The target is Cell wall hydrolase, SleB domain protein, from Magnetobacterium.

Target sequence: MLLATTILCEAGGENELGKQAVAQVIMNRVSDKRKRYGNGLHEVILRKFAFSYLNKAGFEKAKKALATIFHHGEITDMAFQFLYNLQICPAVKGATHYFNPNLATPEWADSEQMKRIIQIGDHVFYEEL

Starting binder: MGITPEERIEYLDRIDERFDKIEEILNSMDDDSDDEEAEDRIMELYAEVFSIADELYIKLMSN

Structure prediction before any mutation:
Amino acid sequence: MLLATTILCEAGGENELGKQAVAQVIMNRVSDKRKRYGNGLHEVILRKFAFSYLNKAGFEKAKKALATIFHHGEITDMAFQFLYNLQICPAVKGATHYFNPNLATPEWADSEQMKRIIQIGDHVFYEEL
Amino acid sequence: MGITPEERIEYLDRIDERFDKIEEILNSMDDDSDDEEAEDRIMELYAEVFSIADELYIKLMSN
Repeated sequence: MLLATTILCEAGGENELGKQAVAQVIMNRVSDKRKRYGNGLHEVILRKFAFSYLNKAGFEKAKKALATIFHHGEITDMAFQFLYNLQICPAVKGATHYFNPNLATPEWADSEQMKRIIQIGDHVFYEEL
Repeated sequence: MGITPEERIEYLDRIDERFDKIEEILNSMDDDSDDEEAEDRIMELYAEVFSIADELYIKLMSN
């Protein structure tokens, strides 16, 4: 449920490929050999409010998303396939970051440590080197 | 079997209890403070919420 709810909150308005890309970013963070983003799925998602729906401003969104995700079997199935390595999104292989350029441009997007990969839907995907 | 309405309410009550605790901690935190203990407690509570949600999901899929 954790991965599925995170996909809903981060990419609920994106098409299937856009949702898969966000799922892949999370799984890339989980698989990071340097453990830069945490150890395991729970730390990757929950630590330091890595996703805005888990912060103070997003608290009501988190409650609604959990109630809603039980009605999104397609997102739950997608999350399951990614967690068991039955599906990947090769278009964002190695991606660890993304943002919606229509909303803001984060400071890290200009860093020499960040390599732009591709735009999928509303999100631009980056690899942290 | 699925889940009875009463069983579903019990799972939702357990989830709501954790959400209430999370909200209390969030409301007690200064926006500028770096309170690692409070952050760790919130992370634990969310982990419990999603564990309870996983249990509910499994029961909804069971027959």

Every structure and every effect on binding described here is computed, not measured.

## Mutant 1: F19N and A53P

With F19N and A53P, predicted affinity decreases sharply. In the starting binder, F19 on helix 1 lies against the target's F59, K63 and L66, and A53 on helix 2 touches target M1. The mutant cannot be placed reliably on the target. Asparagine offers little to a nonpolar patch and proline disrupts helices, so either edit could be responsible. The starting design remains the running best.

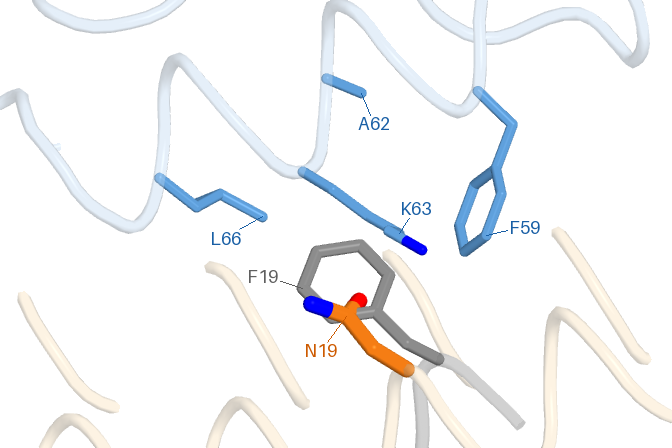
F19N near target F59, A62, K63 and L66, with the old side chain gray, the new one orange and the target's residues blue. In every panel, a dashed line is a polar contact in that particular model; only those that persist from model to model count as bonds in the text.

## Mutant 2: F19Y and I22Y

The pair F19Y and I22Y comes out behind in the prediction and is dropped. Both original residues touch target F59 from helix 1, but the mutant's position is too uncertain to read new contacts. Tyrosine adds a hydroxyl at position 19 and considerable bulk at 22, which may be hard to fit around the same target ring.

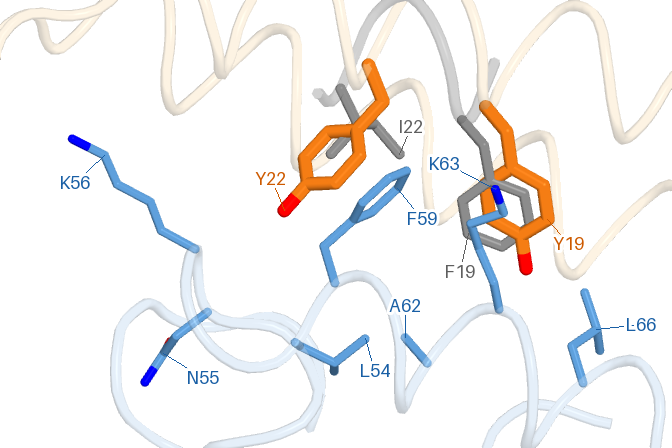
F19Y and I22Y beside target L54, K56, F59, K63 and L66.

## Mutant 3: F19Y and Y46H

Combining F19Y with Y46H is expected to hurt. Binder Y46, on helix 2, normally meets the target's L46, L54 and A62, a nonpolar group that the smaller, more polar histidine would probably cover less well. No dependable binding arrangement emerges. F19Y has now been in two unfavorable mutants, though never alone, and neither edit is kept.

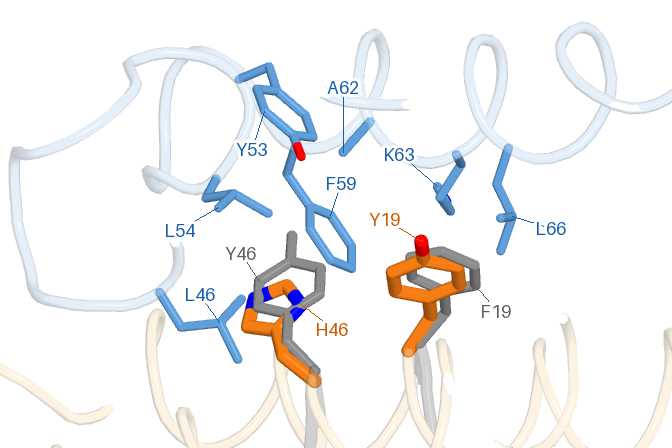
F19Y and Y46H among target L46, L54, F59, A62 and L66.

## Mutant 4: Y46A and A53I

The modelled interface deteriorates badly with Y46A and A53I, and the way the chains meet becomes uncertain. Alanine removes the ring that reaches target L46, L54 and A62, while isoleucine puts a branched side chain where a methyl group touched target M1. A gap at one site and crowding at the other are both plausible. The running best is unchanged.

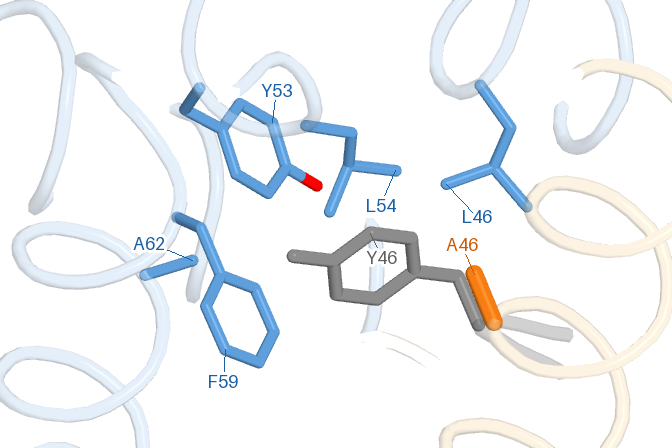
Y46A with target L46, Y53, L54, F59 and A62.

## Mutant 5: E23W and F50T

For E23W with F50T, the predicted effect is strongly negative. Binder E23 touches target F59 and sits near the like charge of target E60. Binder F50, on helix 2, nestles among the target's M1, L2, T5 and L66. The mutant has no reliable placement and is discarded. Tryptophan removes the possible repulsion, but any benefit may be outweighed by its bulk or by threonine's inability to fill the space of a phenyl ring.

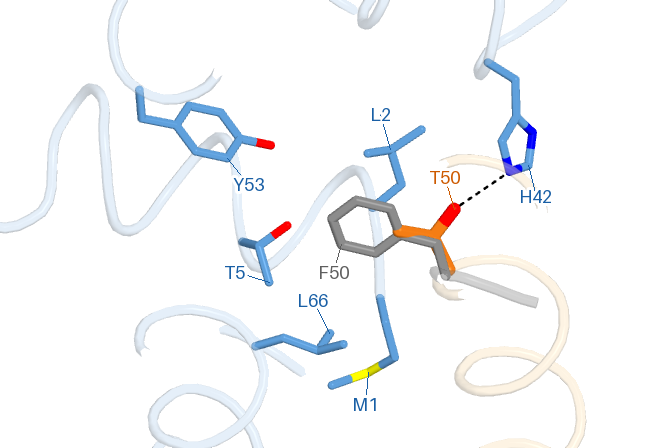
F50T with target M1, L2, T5, H42, Y53 and L66.

## Mutant 6: E39D and F50M

Predicted affinity decreases with E39D and F50M, so neither is retained. Binder E39, on helix 2, has no consistent contact to lose, which makes the loss of the F50 ring the likelier cause. Methionine is hydrophobic but flexible, and may not match that flat surface against target M1, L2, T5 and L66. The complex is too uncertain to confirm this.

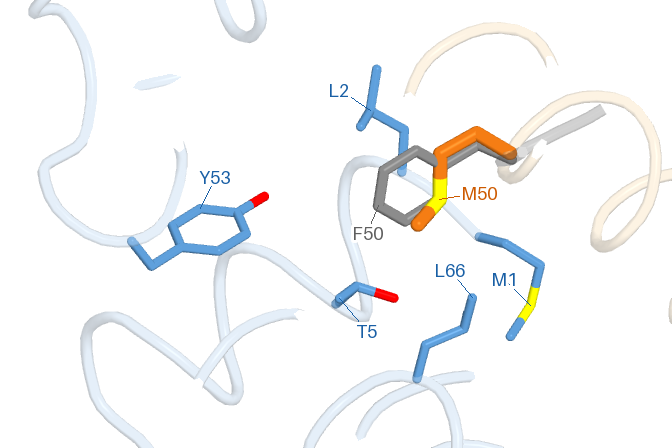
F50M with target M1, L2, T5, Y53 and L66.

## Mutant 7: N27E and I42N

N27E and I42N leave predicted affinity about level. Neither binder position, 27 on helix 1 or 42 on helix 2, keeps hold of the target before or after the change. That probably explains why an added charge and a lost hydrophobic side chain matter so little. The starting design stays in place.

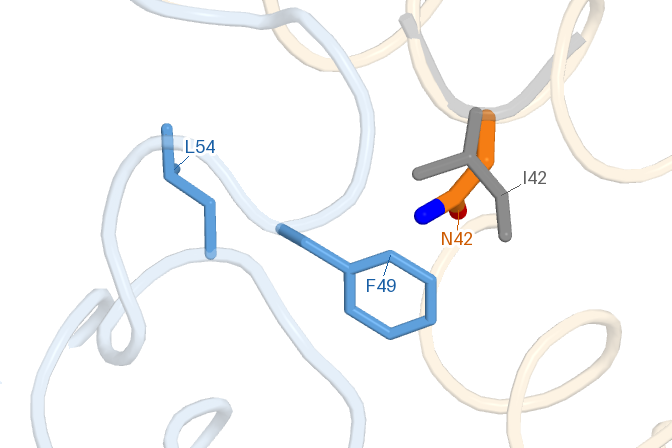
I42N with target F49 and L54.

## Mutant 8: F50M and D54E

This mutant, F50M with D54E, falls behind in the prediction and is set aside. Binder D54, on helix 2, rests against target M1 and hydrogen-bonds to its backbone. Glutamate keeps the charge but carries it farther out, which could spoil that geometry. With F50 also replaced and no trustworthy arrangement to inspect, the cost of D54E itself is unknown.

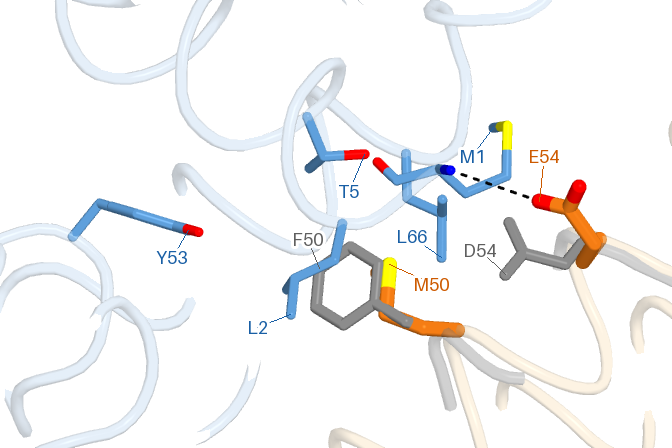
F50M and D54E near target M1, L2, T5, Y53 and L66.

## Mutant 9: I22T and D40E

The predicted effect of I22T with D40E is roughly neutral. Threonine, branched like isoleucine, still touches target F59, and position 40 on helix 2 stays clear of the target with either acid. Binder Y46 loses contact with target A62 at no evident cost. Position 22 seems to tolerate a smaller, partly polar residue, but the edits are not adopted.

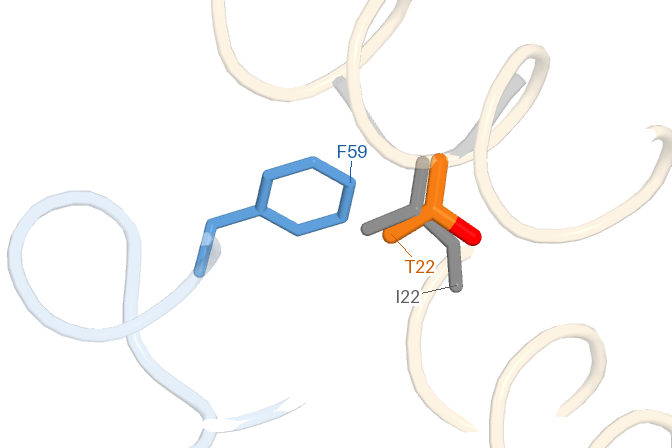
I22T beside target F59.

## Mutant 10: I15M and A53Q

I15M together with A53Q is expected to hurt binding. Originally, I15 on helix 1 touches target L66 and A53 touches target M1, whereas the mutant finds no well-defined position. Glutamine brings a longer, polar side chain into nonpolar surroundings, and methionine changes the shape offered to L66. Either might disturb the fit, and both are left behind.

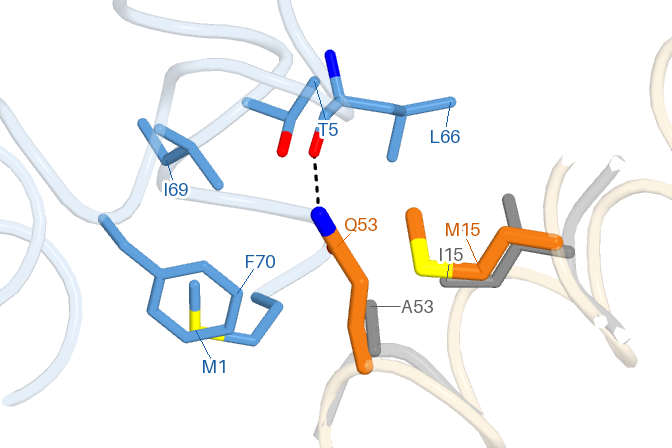
A53Q and I15M with target M1, T5, L66, I69 and F70.

## Mutant 11: F50K and Y57F

With F50K and Y57F, the design comes out far behind in the prediction and is not kept. Binder Y57, late in helix 2, contacts target M1, F70 and T76, and phenylalanine preserves its ring. Lysine at 50 is the more drastic change, since it would bring a charge into the largely nonpolar site around target L2 and L66. That is the likelier problem, although the mutant cannot be positioned with confidence.

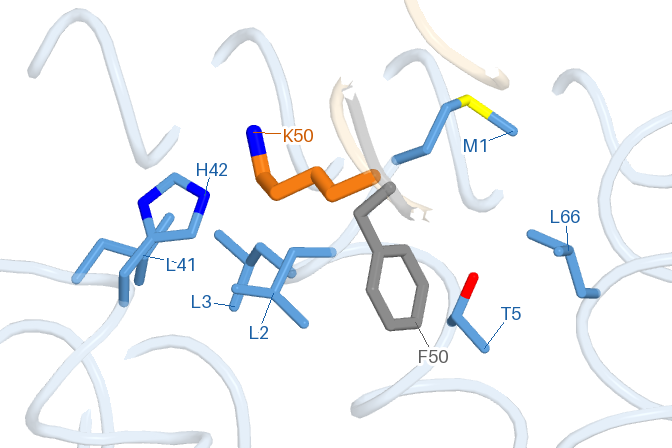
F50K, laid onto the earlier design's pose, with target M1, L2, T5, H42 and L66.

## Mutant 12: E39D and M43R

Predicted affinity increases with E39D and M43R. Where E39 had no lasting partner, D39 lies against target K48 and forms a salt bridge with it. One turn along helix 2, R43 keeps methionine's contact with target L46, presumably through the nonpolar part of its side chain. Binder Y57 loses touch with target F70.

The salt bridge is an appealing explanation, but the two edits are not separated, and E39D did not rescue F50M in mutant 6. Both are carried forward in the new running best.

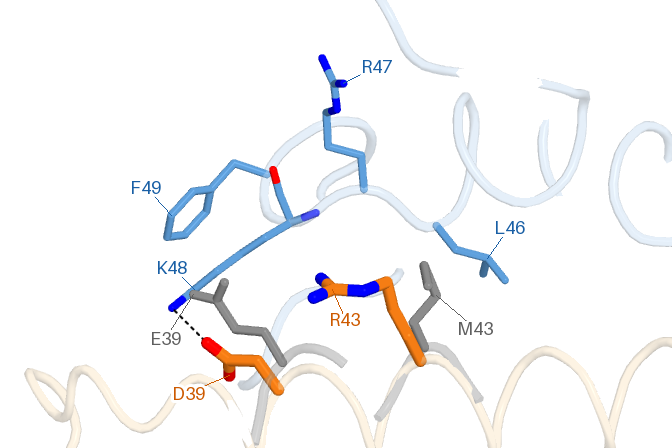
M43R and E39D with target L46, R47, K48 and F49.

## Mutant 13: D39Q and F50L

The modelled interface deteriorates severely with D39Q and F50L, and no clear binding arrangement survives. Glutamine lacks the charge for the salt bridge to target K48, and leucine lacks the ring that met target M1, L2, T5 and L66. Both losses may contribute. As with methionine, hydrophobicity alone may not be enough at position 50. Mutant 12 remains the running best.

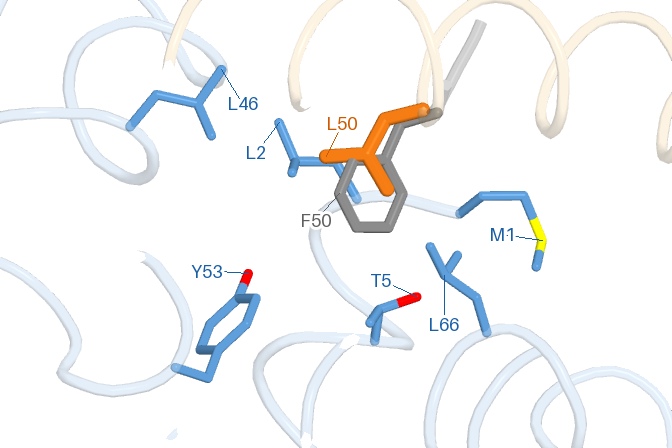
F50L with target M1, L2, T5, L46, Y53 and L66.

## Mutant 14: E23I and R43E

For E23I with R43E, the predicted effect is negative. I23 still touches target F59 and removes the like charge near target E60. E43 keeps the contact with target L46 and adds a hydrogen bond to the backbone of target K48. Elsewhere, binder L26 gains a backbone hydrogen bond to target K56, while binder Y46 and Y57 pick up contacts with target L46 and F70, respectively. These apparent gains do not explain the decline, and the edits are dropped.

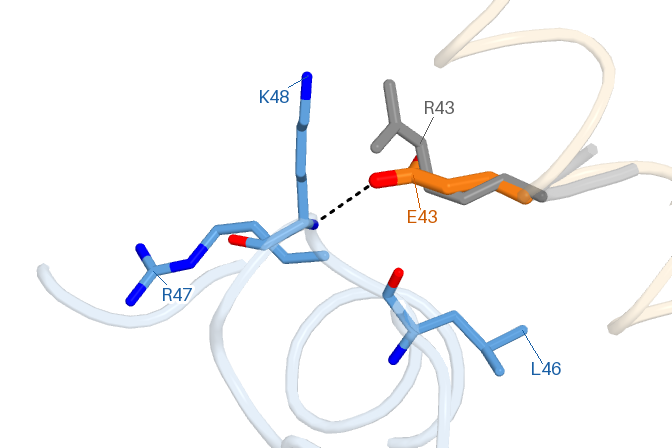
R43E with target L46, R47 and K48.

## Mutant 15: L26F and I58F

L26F and I58F come out ahead in the prediction. Near the end of helix 1, L26 touched target K56 and F59. F26 keeps both, extends to target N55 and makes a backbone hydrogen bond to K56. Position 58 on helix 2 shows no consistent contact with either side chain here, and binder Y46 loses target A62. Broader coverage by the F26 ring is a plausible reason for the gain, though I58F cannot be excluded. Both edits enter the running best.

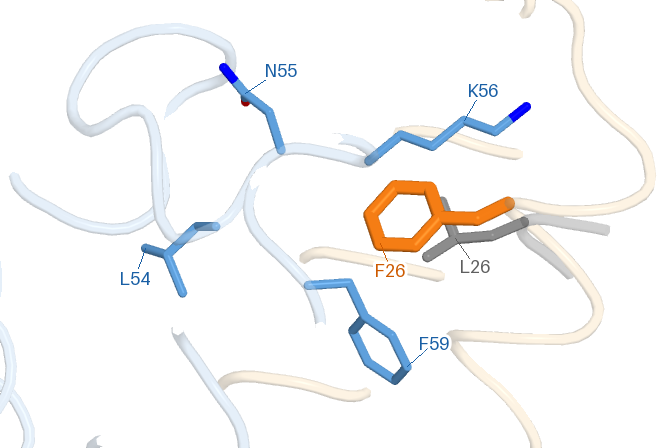
L26F with target L54, N55, K56 and F59.

## Mutant 16: D31Y and A53W

Predicted affinity decreases when D31Y is paired with A53W. In the binder's loop, D31 formed a salt bridge with target K56, which tyrosine only grazes. A53, by now touching target M1 and L66, becomes a tryptophan that also reaches target I69 and F70. Meanwhile binder I15 loses target L66, binder L56 loses target F70, and binder M29 loses its backbone hydrogen bond to K56. The large ring may displace neighboring contacts, and the missing salt bridge may add to the cost. Mutant 15 stays the running best.

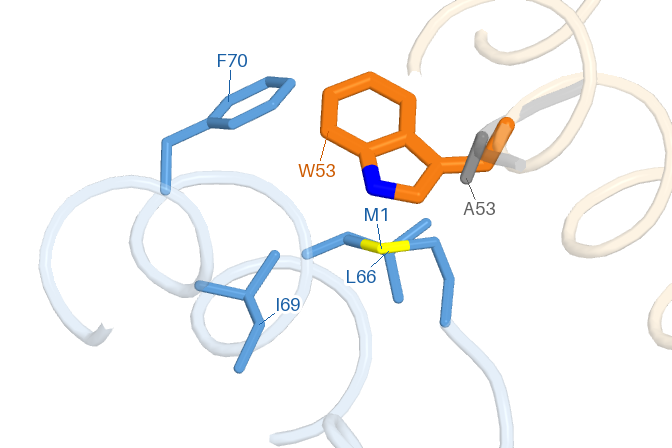
A53W with target M1, L66, I69 and F70.

## Mutant 17: E23D and R43E

E23D and R43E make little difference to predicted affinity and are not adopted. D23 still touches target F59, without the close approach to target E60, and E43 still meets target L46. Binder Y46 gains a hydrogen bond to the backbone of target L54, while binder M29 loses its bond to target K56. Position 43 thus seems able to take either charge. This hints that E23I was the costly edit in mutant 14, although the backgrounds differ.

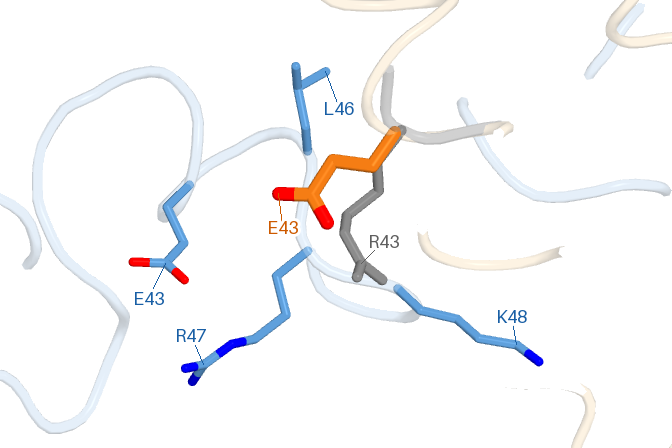
The binder's R43E with the target's E43, L46, R47 and K48.

## Mutant 18: L12R and A47S

The modelled interface improves with L12R and A47S. On helix 2, A47 only brushed target H42 and L46, whereas S47 hydrogen-bonds to H42. Serine adds little bulk, so it may suit a close approach to the histidine's polar ring. Position 12 on helix 1 has no regular target partner as leucine or arginine, and binder I15 loses target L66. The new bond is the most visible explanation, but an indirect effect of R12 is possible. This pair joins the running best.

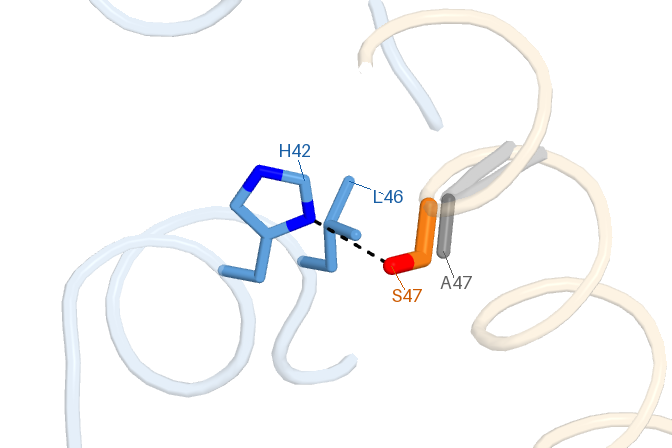
A47S with target H42 and L46.

## Mutant 19: Y46I and K59R

Y46I with K59R is expected to hurt substantially. I46 still contacts target L46 and L54, as the tyrosine did, and binder position 59 on helix 2 engages the target in neither form. Binder E23 gains a salt bridge to target K63, and binder A53 loses target L66. These modest shifts do not account for so large a drop. Isoleucine may cover the same partners less fully than an aromatic ring, which would also fit the results with histidine and alanine. The edits are not kept.

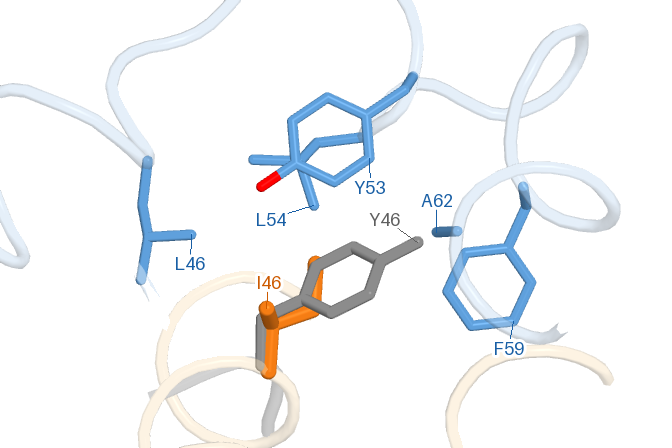
Y46I with target L46, Y53, L54, F59 and A62.

## The resulting design

The best design overall is mutant 18, which carries L12R, L26F, E39D, M43R, A47S and I58F. It comes out far ahead of the start in the prediction, with a confidently modelled interface.

Final binder: MGITPEERIEYRDRIDERFDKIEEIFNSMDDDSDDEEADDRIRELYSEVFSIADELYFKLMSN

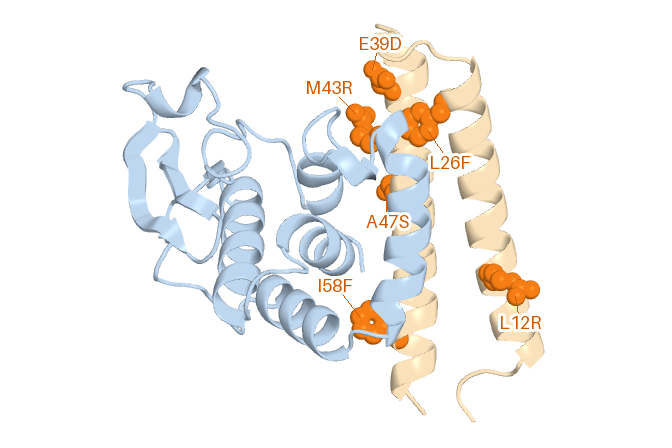
The final complex, with the target pale blue, the binder pale orange and the side chains that differ from the start as orange spheres.

## What the predictions favor

The predictions favor an aromatic core on the binder: F50 against target M1, L2, T5 and L66, Y46 against target L46 and L54, and F19 against target F59, K63 and L66. Every mutant replacing one of these falls behind, although each also carries a second edit. F26 extends the coverage over target N55, K56 and F59. At the far end of helix 2, binder L56 and L60 meet target F70, Y57 meets target M1, T76 and F80, and F58 also reaches F80 in the final model.

Around this core, the favored polar residues are short and have specific partners. Binder D31 and D39 pair with target K56 and K48, S47 bonds to target H42, and D54 bonds to the backbone of target M1. The binder's loop adds backbone hydrogen bonds from M29 to K56 and from S33 to K48. Position 43 appears to accept long side chains of either charge against target L46, and position 22 tolerates threonine.

The predictions argue against trading the core rings for smaller, aliphatic or charged side chains, giving up the acids that face the target's lysines, or replacing the small A53 with proline or anything bulky. They also caution against judging an edit by added contacts alone, since a mutant can gain them and still lose predicted affinity.